Interviewer: The target is a bacterial DUF6876 domain-containing protein.

Target sequence: MTTLTAYDLNRFTGSEVLYRHWLRMRYTEGVKYLADRAGAHWIVDAIASHQPNLRRVPFQLWELVKQEGDRAVLTCREDSDRPLLVRQEIAYTDFPLASTKLYCCNGVLMLPSEY

Starting minibinder sequence: MSKDERARELLRRLAALSKRFYAGDVEVADSLLRIGSRFFRALDGSAEEMARFLRREASSLEGPVVMAFDDGDVRVFVAVKPTGTVVIWEVPRQ

Predicted complex (target, then binder):
């Protein structure tokens, strides 16, 4: 298995198992697959770390977008047309996709295809 | 023990704890905080030194490493993986 694609992620349409993060967030089989395949547990860790400050935001649209060089930006909004709630600069990463979106719904992080 | 040797030893401990954490052992959280704090202090409390150290040492890690520590009114998180991700960020403490 050599290269993760967005197509590989779209096959996750639901989850029978929820994994638990120590910061009171849970996440789906699709998110675990992403974390394992992309070496992206740090994305799950980052999203979980922000949850105490987002406890009144039941739906969260998270997006990671790669920038020039090895940089990236992680953002959170209540919806695609709302102001940023979080902007986190990532100084150095080898994340394999140009961008990815994740939803956190009532404390459960999932792929958009699992929503 | 030199600064680098002490930091490397603490990083090995954090790596072992991170392996348990990613396997689902949520009870290691306090240890990640305590050892993370010691690691930061071993690098003179300098995020810049810590980032440089982690970038140098990342390829020797067998898997991803996570840590956290408190620094005043923020909690600092650090994540690193062997293939070249080093991320340091702050979250306001609740």
């Amino acid at each position: 298995m050599t290269t993760l694609t967005a197509y590989d992620l779209n096959r996750f349409t639901g989850s029978e198992v929820l994994y638990r993060h120590w910061l009171r967030m849970r996440y789906t089989e699709g998110v675990k697959y992403l974390a394992d395949r992309a070496g992206a547990h740090w994305i799950v860790d980052a999203i979980a770390s922000h949850q105490p400050n987002l406890r009144r935001v039941p739906f969260q649209l998270w997006e990671l977008v790669k920038q020039e060089g090895d940089r990236a930006v992680l953002t959170c909004r209540e919806d695609s047309d709302r102001p940023l709630l979080v902007r986190q600069e990532i100084a150095y990463t080898d994340f394999p996709l140009a961008s990815t979106k994740l939803y956190c719904c009532n404390g459960v992080l999932m792929l958009p295809s699992e929503y | 023990m030199s600064k680098d040797e002490r930091a490397r030893e603490l990083l090995r401990r954090l790596a072992a704890l991170s392996k348990r954490f990613y396997a689902g052992d949520v009870e290691v959280a306090d240890s990640l905080l305590r050892i993370g704090s010691r690691f930061f202090r071993a690098l003179d409390g300098s995020a810049e030194e810590m980032a440089r150290f982690l970038r140098r040492e990342a390829s020797s890690l067998e898997g991803p490493v996570v840590m956290a520590f408190d620094d005043g009114d923020v909690r600092v998180f650090v994540a690193v993986k062997p293939t070249g991700t080093v991320v340091i960020w702050e979250v306001p403490r609740q």

Designer: All structures and outcomes here are computed predictions, so real binding may differ.

Interviewer: Take G84R with W89Y, in the binder's third strand. G84 has no steady target contact, while W89 rests against target D45, A46 and Q88 and hydrogen-bonds to S49. Does this pair compromise binding?

Designer: Yes, severely, in the prediction. No reliable pose emerges, so the start remains the working design. Tyrosine may cover too little of tryptophan's surface, or arginine may not fit in glycine's place.

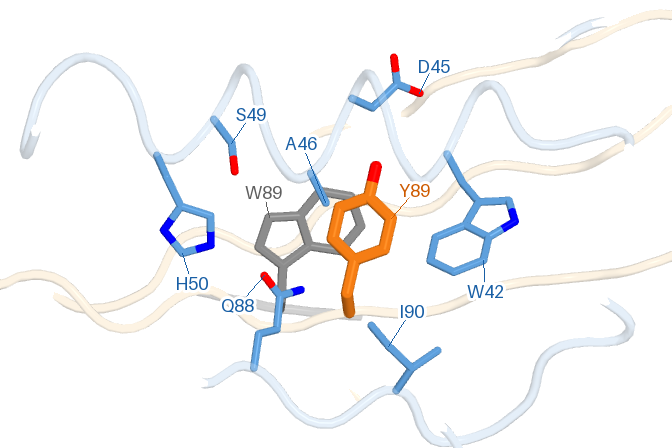
Binder edit W89Y, with the old side chain gray, the new one orange, and target residues including D45, A46, S49 and Q88 blue. In every panel, a dashed line is a polar contact in that particular model; the text follows the consensus of the predictions, so the two can differ.

Interviewer: Next are A29L in the second helix and V91N in the third strand. A29 touches target W22, and V91 lies against target S49 and H50. Tell me plainly whether they help or harm.

Designer: They harm predicted binding. L29 still touches W22, and N91 hydrogen-bonds to H50 and the S49 backbone, but binder F77 loses target L23 and binder P92 loses its backbone bond to target N53. The new bonds may not repay that disturbance.

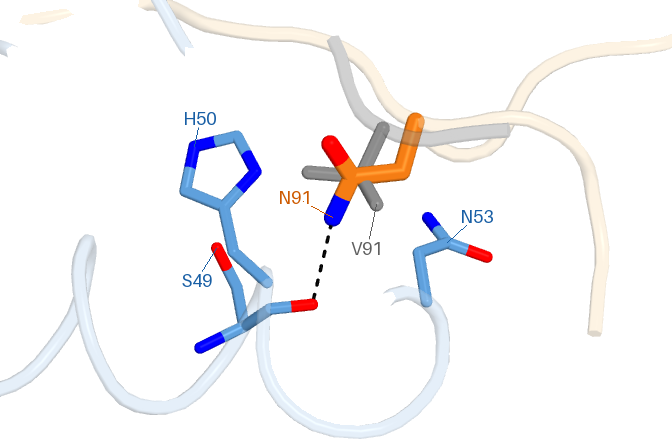
Binder edit V91N beside target S49, H50 and N53.

Interviewer: Binder F21, in the first helix, sits against target H21 and W22, while G84 has no steady partner. Can F21H with G84W out-bind the working design?

Designer: No, it is predicted to fall far short, with no dependable pose. Histidine offers less nonpolar surface, and tryptophan may crowd position 84.

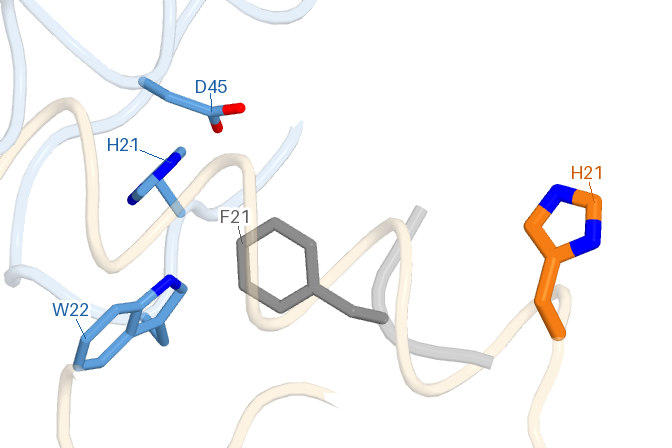
Binder edit F21H, overlaid on the earlier pose, near target H21, W22 and D45.

Interviewer: Binder T85, next to the contact-free G84, hydrogen-bonds to D94 in a target loop. Do G84S and T85I make a weaker binder?

Designer: Yes, a much weaker one is expected, and its placement is uncertain. Isoleucine lacks threonine's bonding hydroxyl, and even serine might disturb a backbone shape that glycine allows.

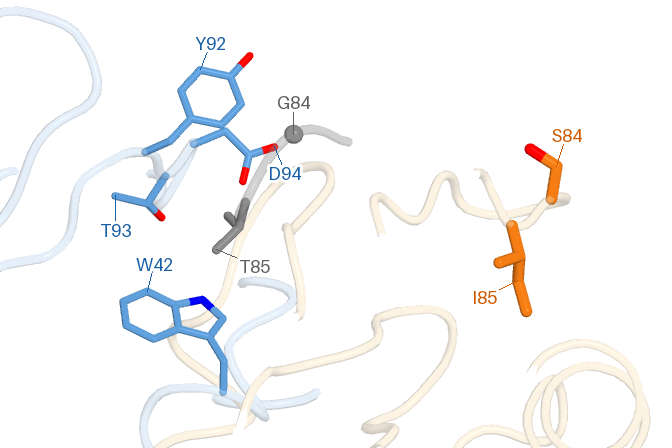
Binder edits T85I and G84S, overlaid on the earlier pose, near target Y92, T93 and D94.

Interviewer: F21R and W89Y replace the binder's ring against target H21 and W22 and its ring over target D45, A46, S49 and Q88. Tighter or looser?

Designer: Far looser, as modelled, with no trustworthy pose. Glycine 84 is intact here, so altering one or both aromatic contacts seems damaging enough.

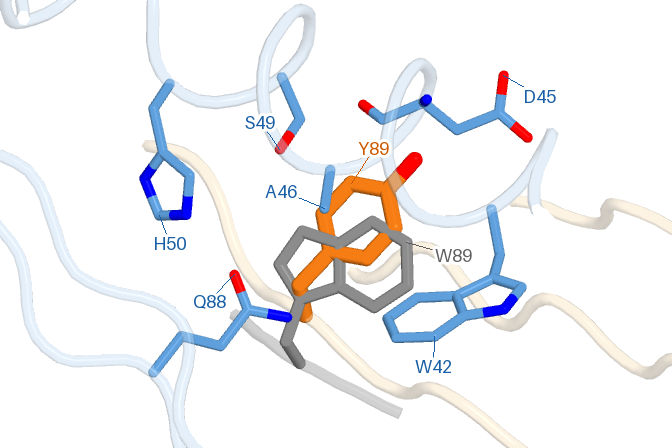
Binder edit W89Y, overlaid on the earlier pose, near target D45, A46, S49 and Q88.

Interviewer: Binder V66, in the first strand, touches target D45, while G84 makes no lasting contact. Before I order V66A with G84L, does the pair hurt?

Designer: Yes, predicted binding suffers badly, and the binder cannot be placed reliably. Alanine may leave a gap, or leucine may crowd its surroundings.

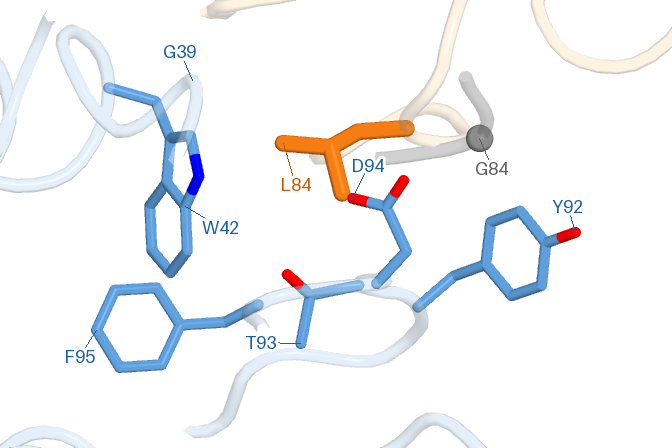
Binder edit G84L, overlaid on the earlier pose, near target G39, W42 and D94.

Interviewer: G84W with T85S changes the same glycine and the threonine bonded to target D94. Does that compromise binding?

Designer: Yes, heavily, by prediction, leaving no convincing pose. Serine keeps a hydroxyl, so I suspect the bulky tryptophan, though neither edit is isolated.

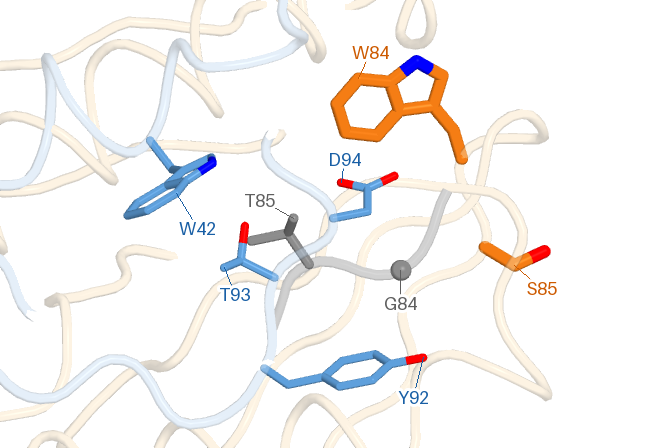
Binder edits T85S and G84W, overlaid on the earlier pose, near target W42, Y92, T93 and D94.

Interviewer: Binder V26, in the second helix, grazes target R20. F77, in the binder's second strand, lies against target L23 and S49. Plainly, do V26I and F77N help or harm?

Designer: They do great harm to computed binding, and no clear pose forms. Isoleucine is a modest change, so replacing the large nonpolar ring with a small amide is the likelier cause.

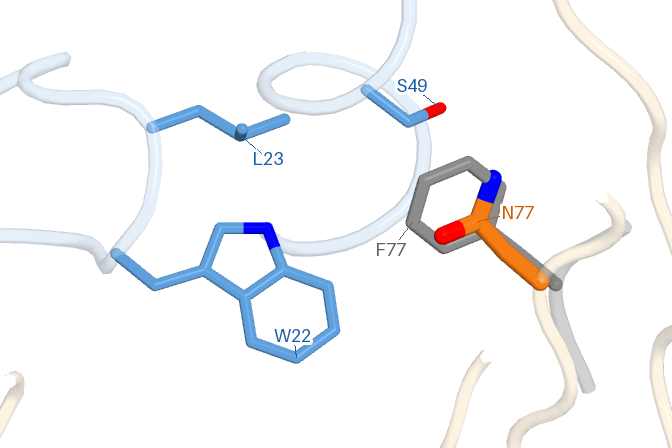
Binder edit F77N beside target W22, L23 and S49.

Interviewer: Still on the starting design, F21 touches target H21 and W22, and T85 bonds to target D94. Can F21Y with T85N out-bind it?

Designer: Yes, by a wide predicted margin, and this becomes the working design. Y21 keeps both contacts and adds a hydrogen bond to H21. N85 settles against target Y92, T93 and D94, bonding to the D94 backbone, and binder V26 now reaches H21. An amide plausibly suits that loop's exposed backbone, but either edit could drive the gain.

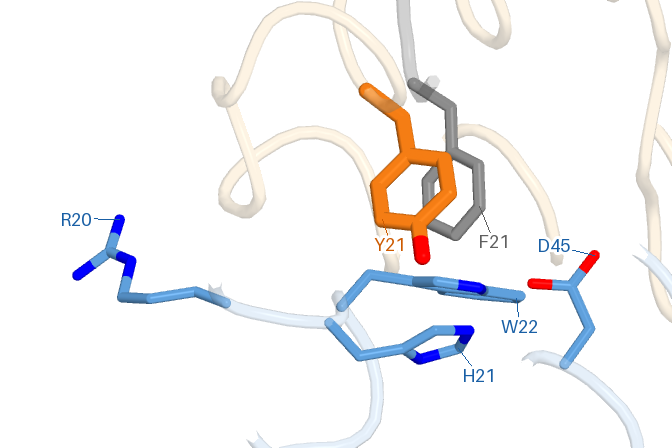
Binder edit F21Y beside target R20, H21 and W22.

Interviewer: Binder V26 now touches target R20, H21 and W22, and third-strand V87 meets target W42 and I90. Do V26T and V87A make a weaker binder?

Designer: Yes, far weaker in the model. T26 keeps only R20, and A87 has no steady contact. Binder T83 and N85 lose their hold on target D94, although binder V66 gains W22. Both valines probably supply nonpolar bulk that helps seat the binder.

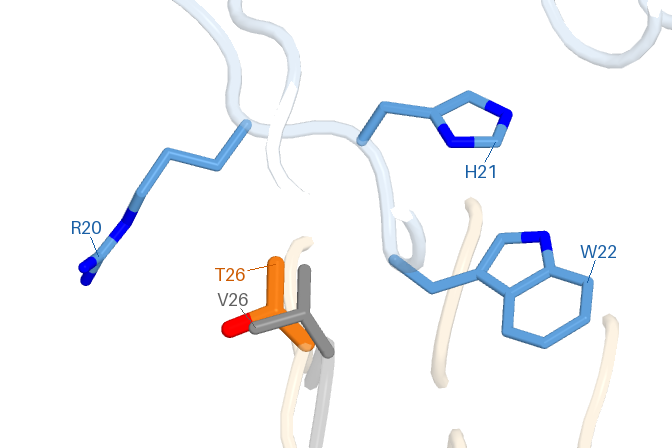
Binder edit V26T beside target R20, H21 and W22.

Interviewer: Binder Y21 bonds to target H21 and touches W22, while third-strand E90 only brushes target H50 and Q88. Tighter or looser after Y21A and E90A?

Designer: Much tighter, the prediction says, so both edits enter the working design. A21 touches only W22, and the A90 backbone bonds to Q88. Binder V26 trades target H21 for R24, and binder V66 gains W22. A smaller residue at 21 may let that tryptophan nestle closer, though this pair alone cannot assign credit.

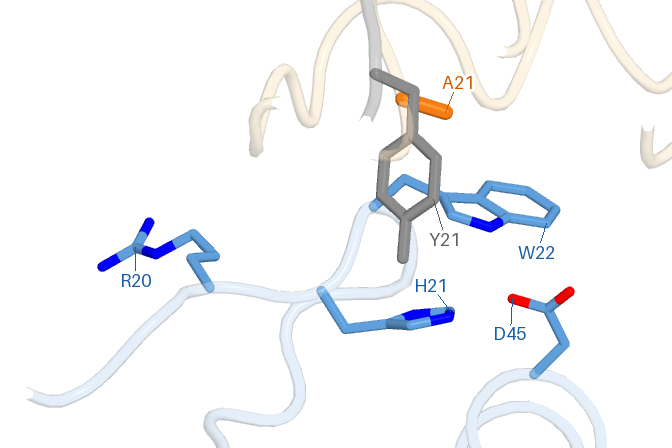
Binder edit Y21A beside target R20, H21 and W22.

Interviewer: Binder G24, in a loop, skims target R20, and W89 still covers target D45, A46 and Q88 and bonds to S49. Before I order G24D with W89L, does it hurt?

Designer: Yes, expected binding drops sharply. D24 gains a bond to the R20 backbone, but L89 keeps only A46 and Q88. Binder Y22, P64 and A79 also lose packing against target D45, H41 and W42, respectively. Leucine lacks tryptophan's breadth and hydrogen-bond donor, which probably loosens the grip along that target helix.

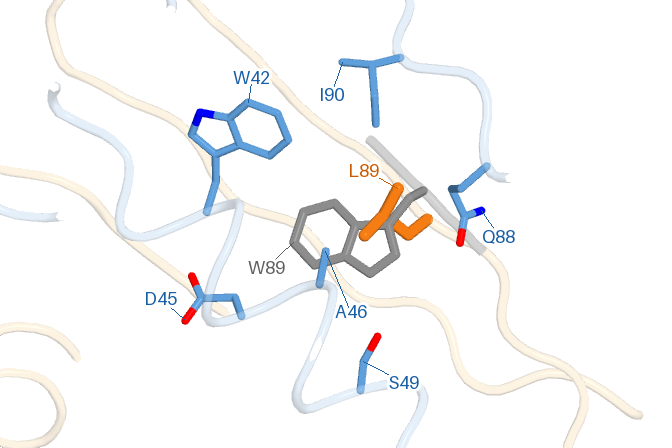
Binder edit W89L beside target D45, A46, S49 and Q88.

Interviewer: Binder N85 lies along target Y92 to D94, bonding to their backbone, and the A90 backbone bonds to target Q88. Do N85S and A90E compromise binding?

Designer: No, the prediction roughly matches the working design, which stays. S85 only grazes Y92 and D94, binder T83 loses its D94 bond, and binder F77 loses target W22, while E90 keeps the Q88 bond. The contacts don't explain why those losses cost so little.

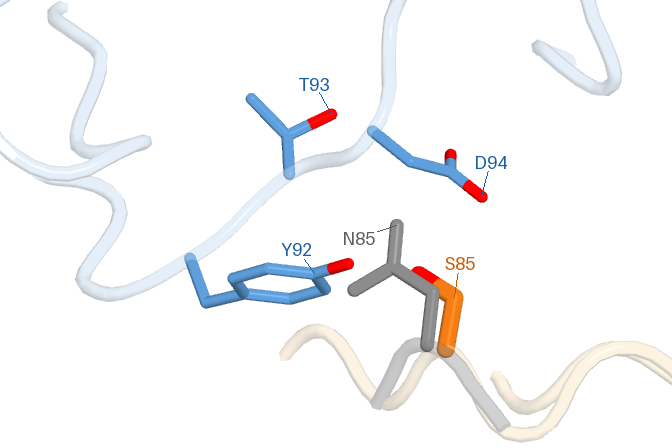
Binder edit N85S beside target Y92, T93 and D94.

Interviewer: Now A90E, at that same Q88 contact, comes with E57Q in the binder's third helix, where E57 has no steady target contact. Help or harm?

Designer: Neither, really, as computed, so neither is kept. Q57 stays out of contact, E90 retains the backbone bond, and binder A79 loses target W42. Restoring glutamate twice changes little, which points to Y21A as the source of the earlier gain.

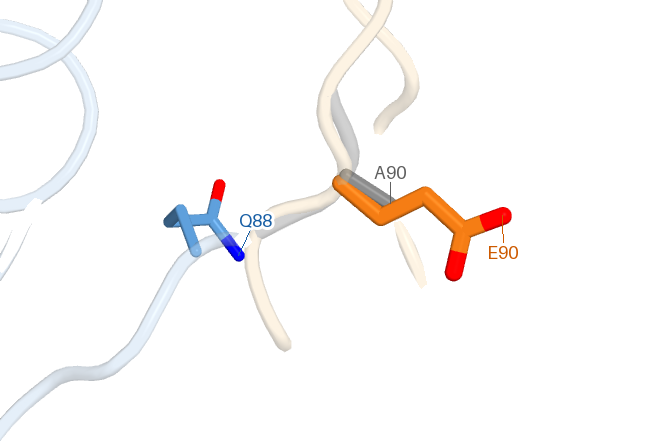
Binder edit A90E beside target Q88.

Interviewer: Binder A21 touches target W22, and loop residue T83 bonds to target D94. Can A21E with T83R out-bind the working design?

Designer: No, its predicted binding falls far short, without a reliable pose. A charge beside W22 may be costly, or arginine may be too long for the loop despite complementing D94.

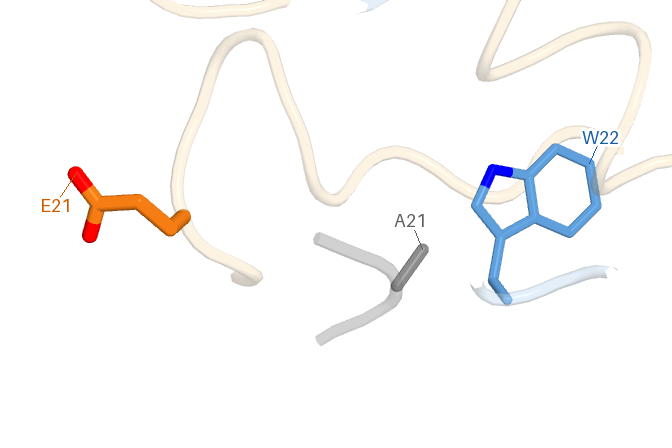
Binder edit A21E, overlaid on the earlier pose, near target W22.

Interviewer: Binder D44, in a loop, has no steady contact, and F77 touches target W22, L23 and S49. Do D44N and F77Y weaken the binder?

Designer: No, modelled binding is essentially unchanged, and the working design stands. N44 stays out of contact. Y77 keeps W22 and S49 but not L23, and binder A79 loses target W42. Keeping an aromatic ring seems sufficient here.

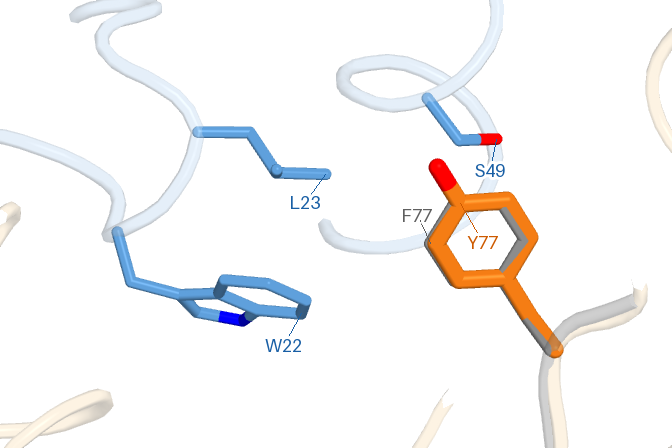
Binder edit F77Y beside target W22, L23 and S49.

Interviewer: Which design is best overall?

Designer: The one carrying F21A, T85N and E90A relative to the start. It is predicted to bind far better, with a confidently modelled interface.

Its sequence: MSKDERARELLRRLAALSKRAYAGDVEVADSLLRIGSRFFRALDGSAEEMARFLRREASSLEGPVVMAFDDGDVRVFVAVKPTGNVVIWAVPRQ

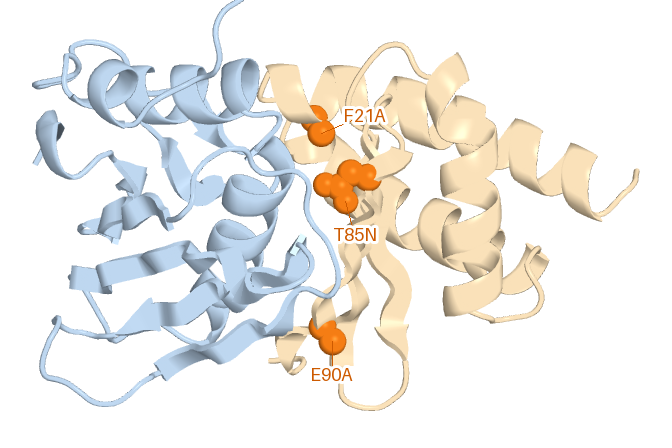
The whole final complex, with the target pale blue, the binder pale orange and side chains that differ from the start as orange spheres.

Interviewer: What does this target want from a binder?

Designer: The predictions favor a nonpolar cradle for target W22, made of binder A21, Y22, V26, A29, L32, V66 and F77, with a small residue at 21 and an aromatic ring at 77. Along the target helix, they favor binder Y22 bonding to D45, V87 against W42, tryptophan at 89 bonding to S49, and V91 against S49 and H50. Target D94 takes polar partners: a salt bridge from binder K81 and hydrogen bonds from T83 and N85, though serine appears tolerated at 85. Binder position 90 bonds through its backbone and accepts alanine or glutamate.

They disfavor designs that replace binder G84, put histidine or a charge at 21, or shrink F77, V87 or W89. Each of those edits comes paired with another, so the individual warnings are inferences, best supported where the pattern recurs, as at G84 and W89.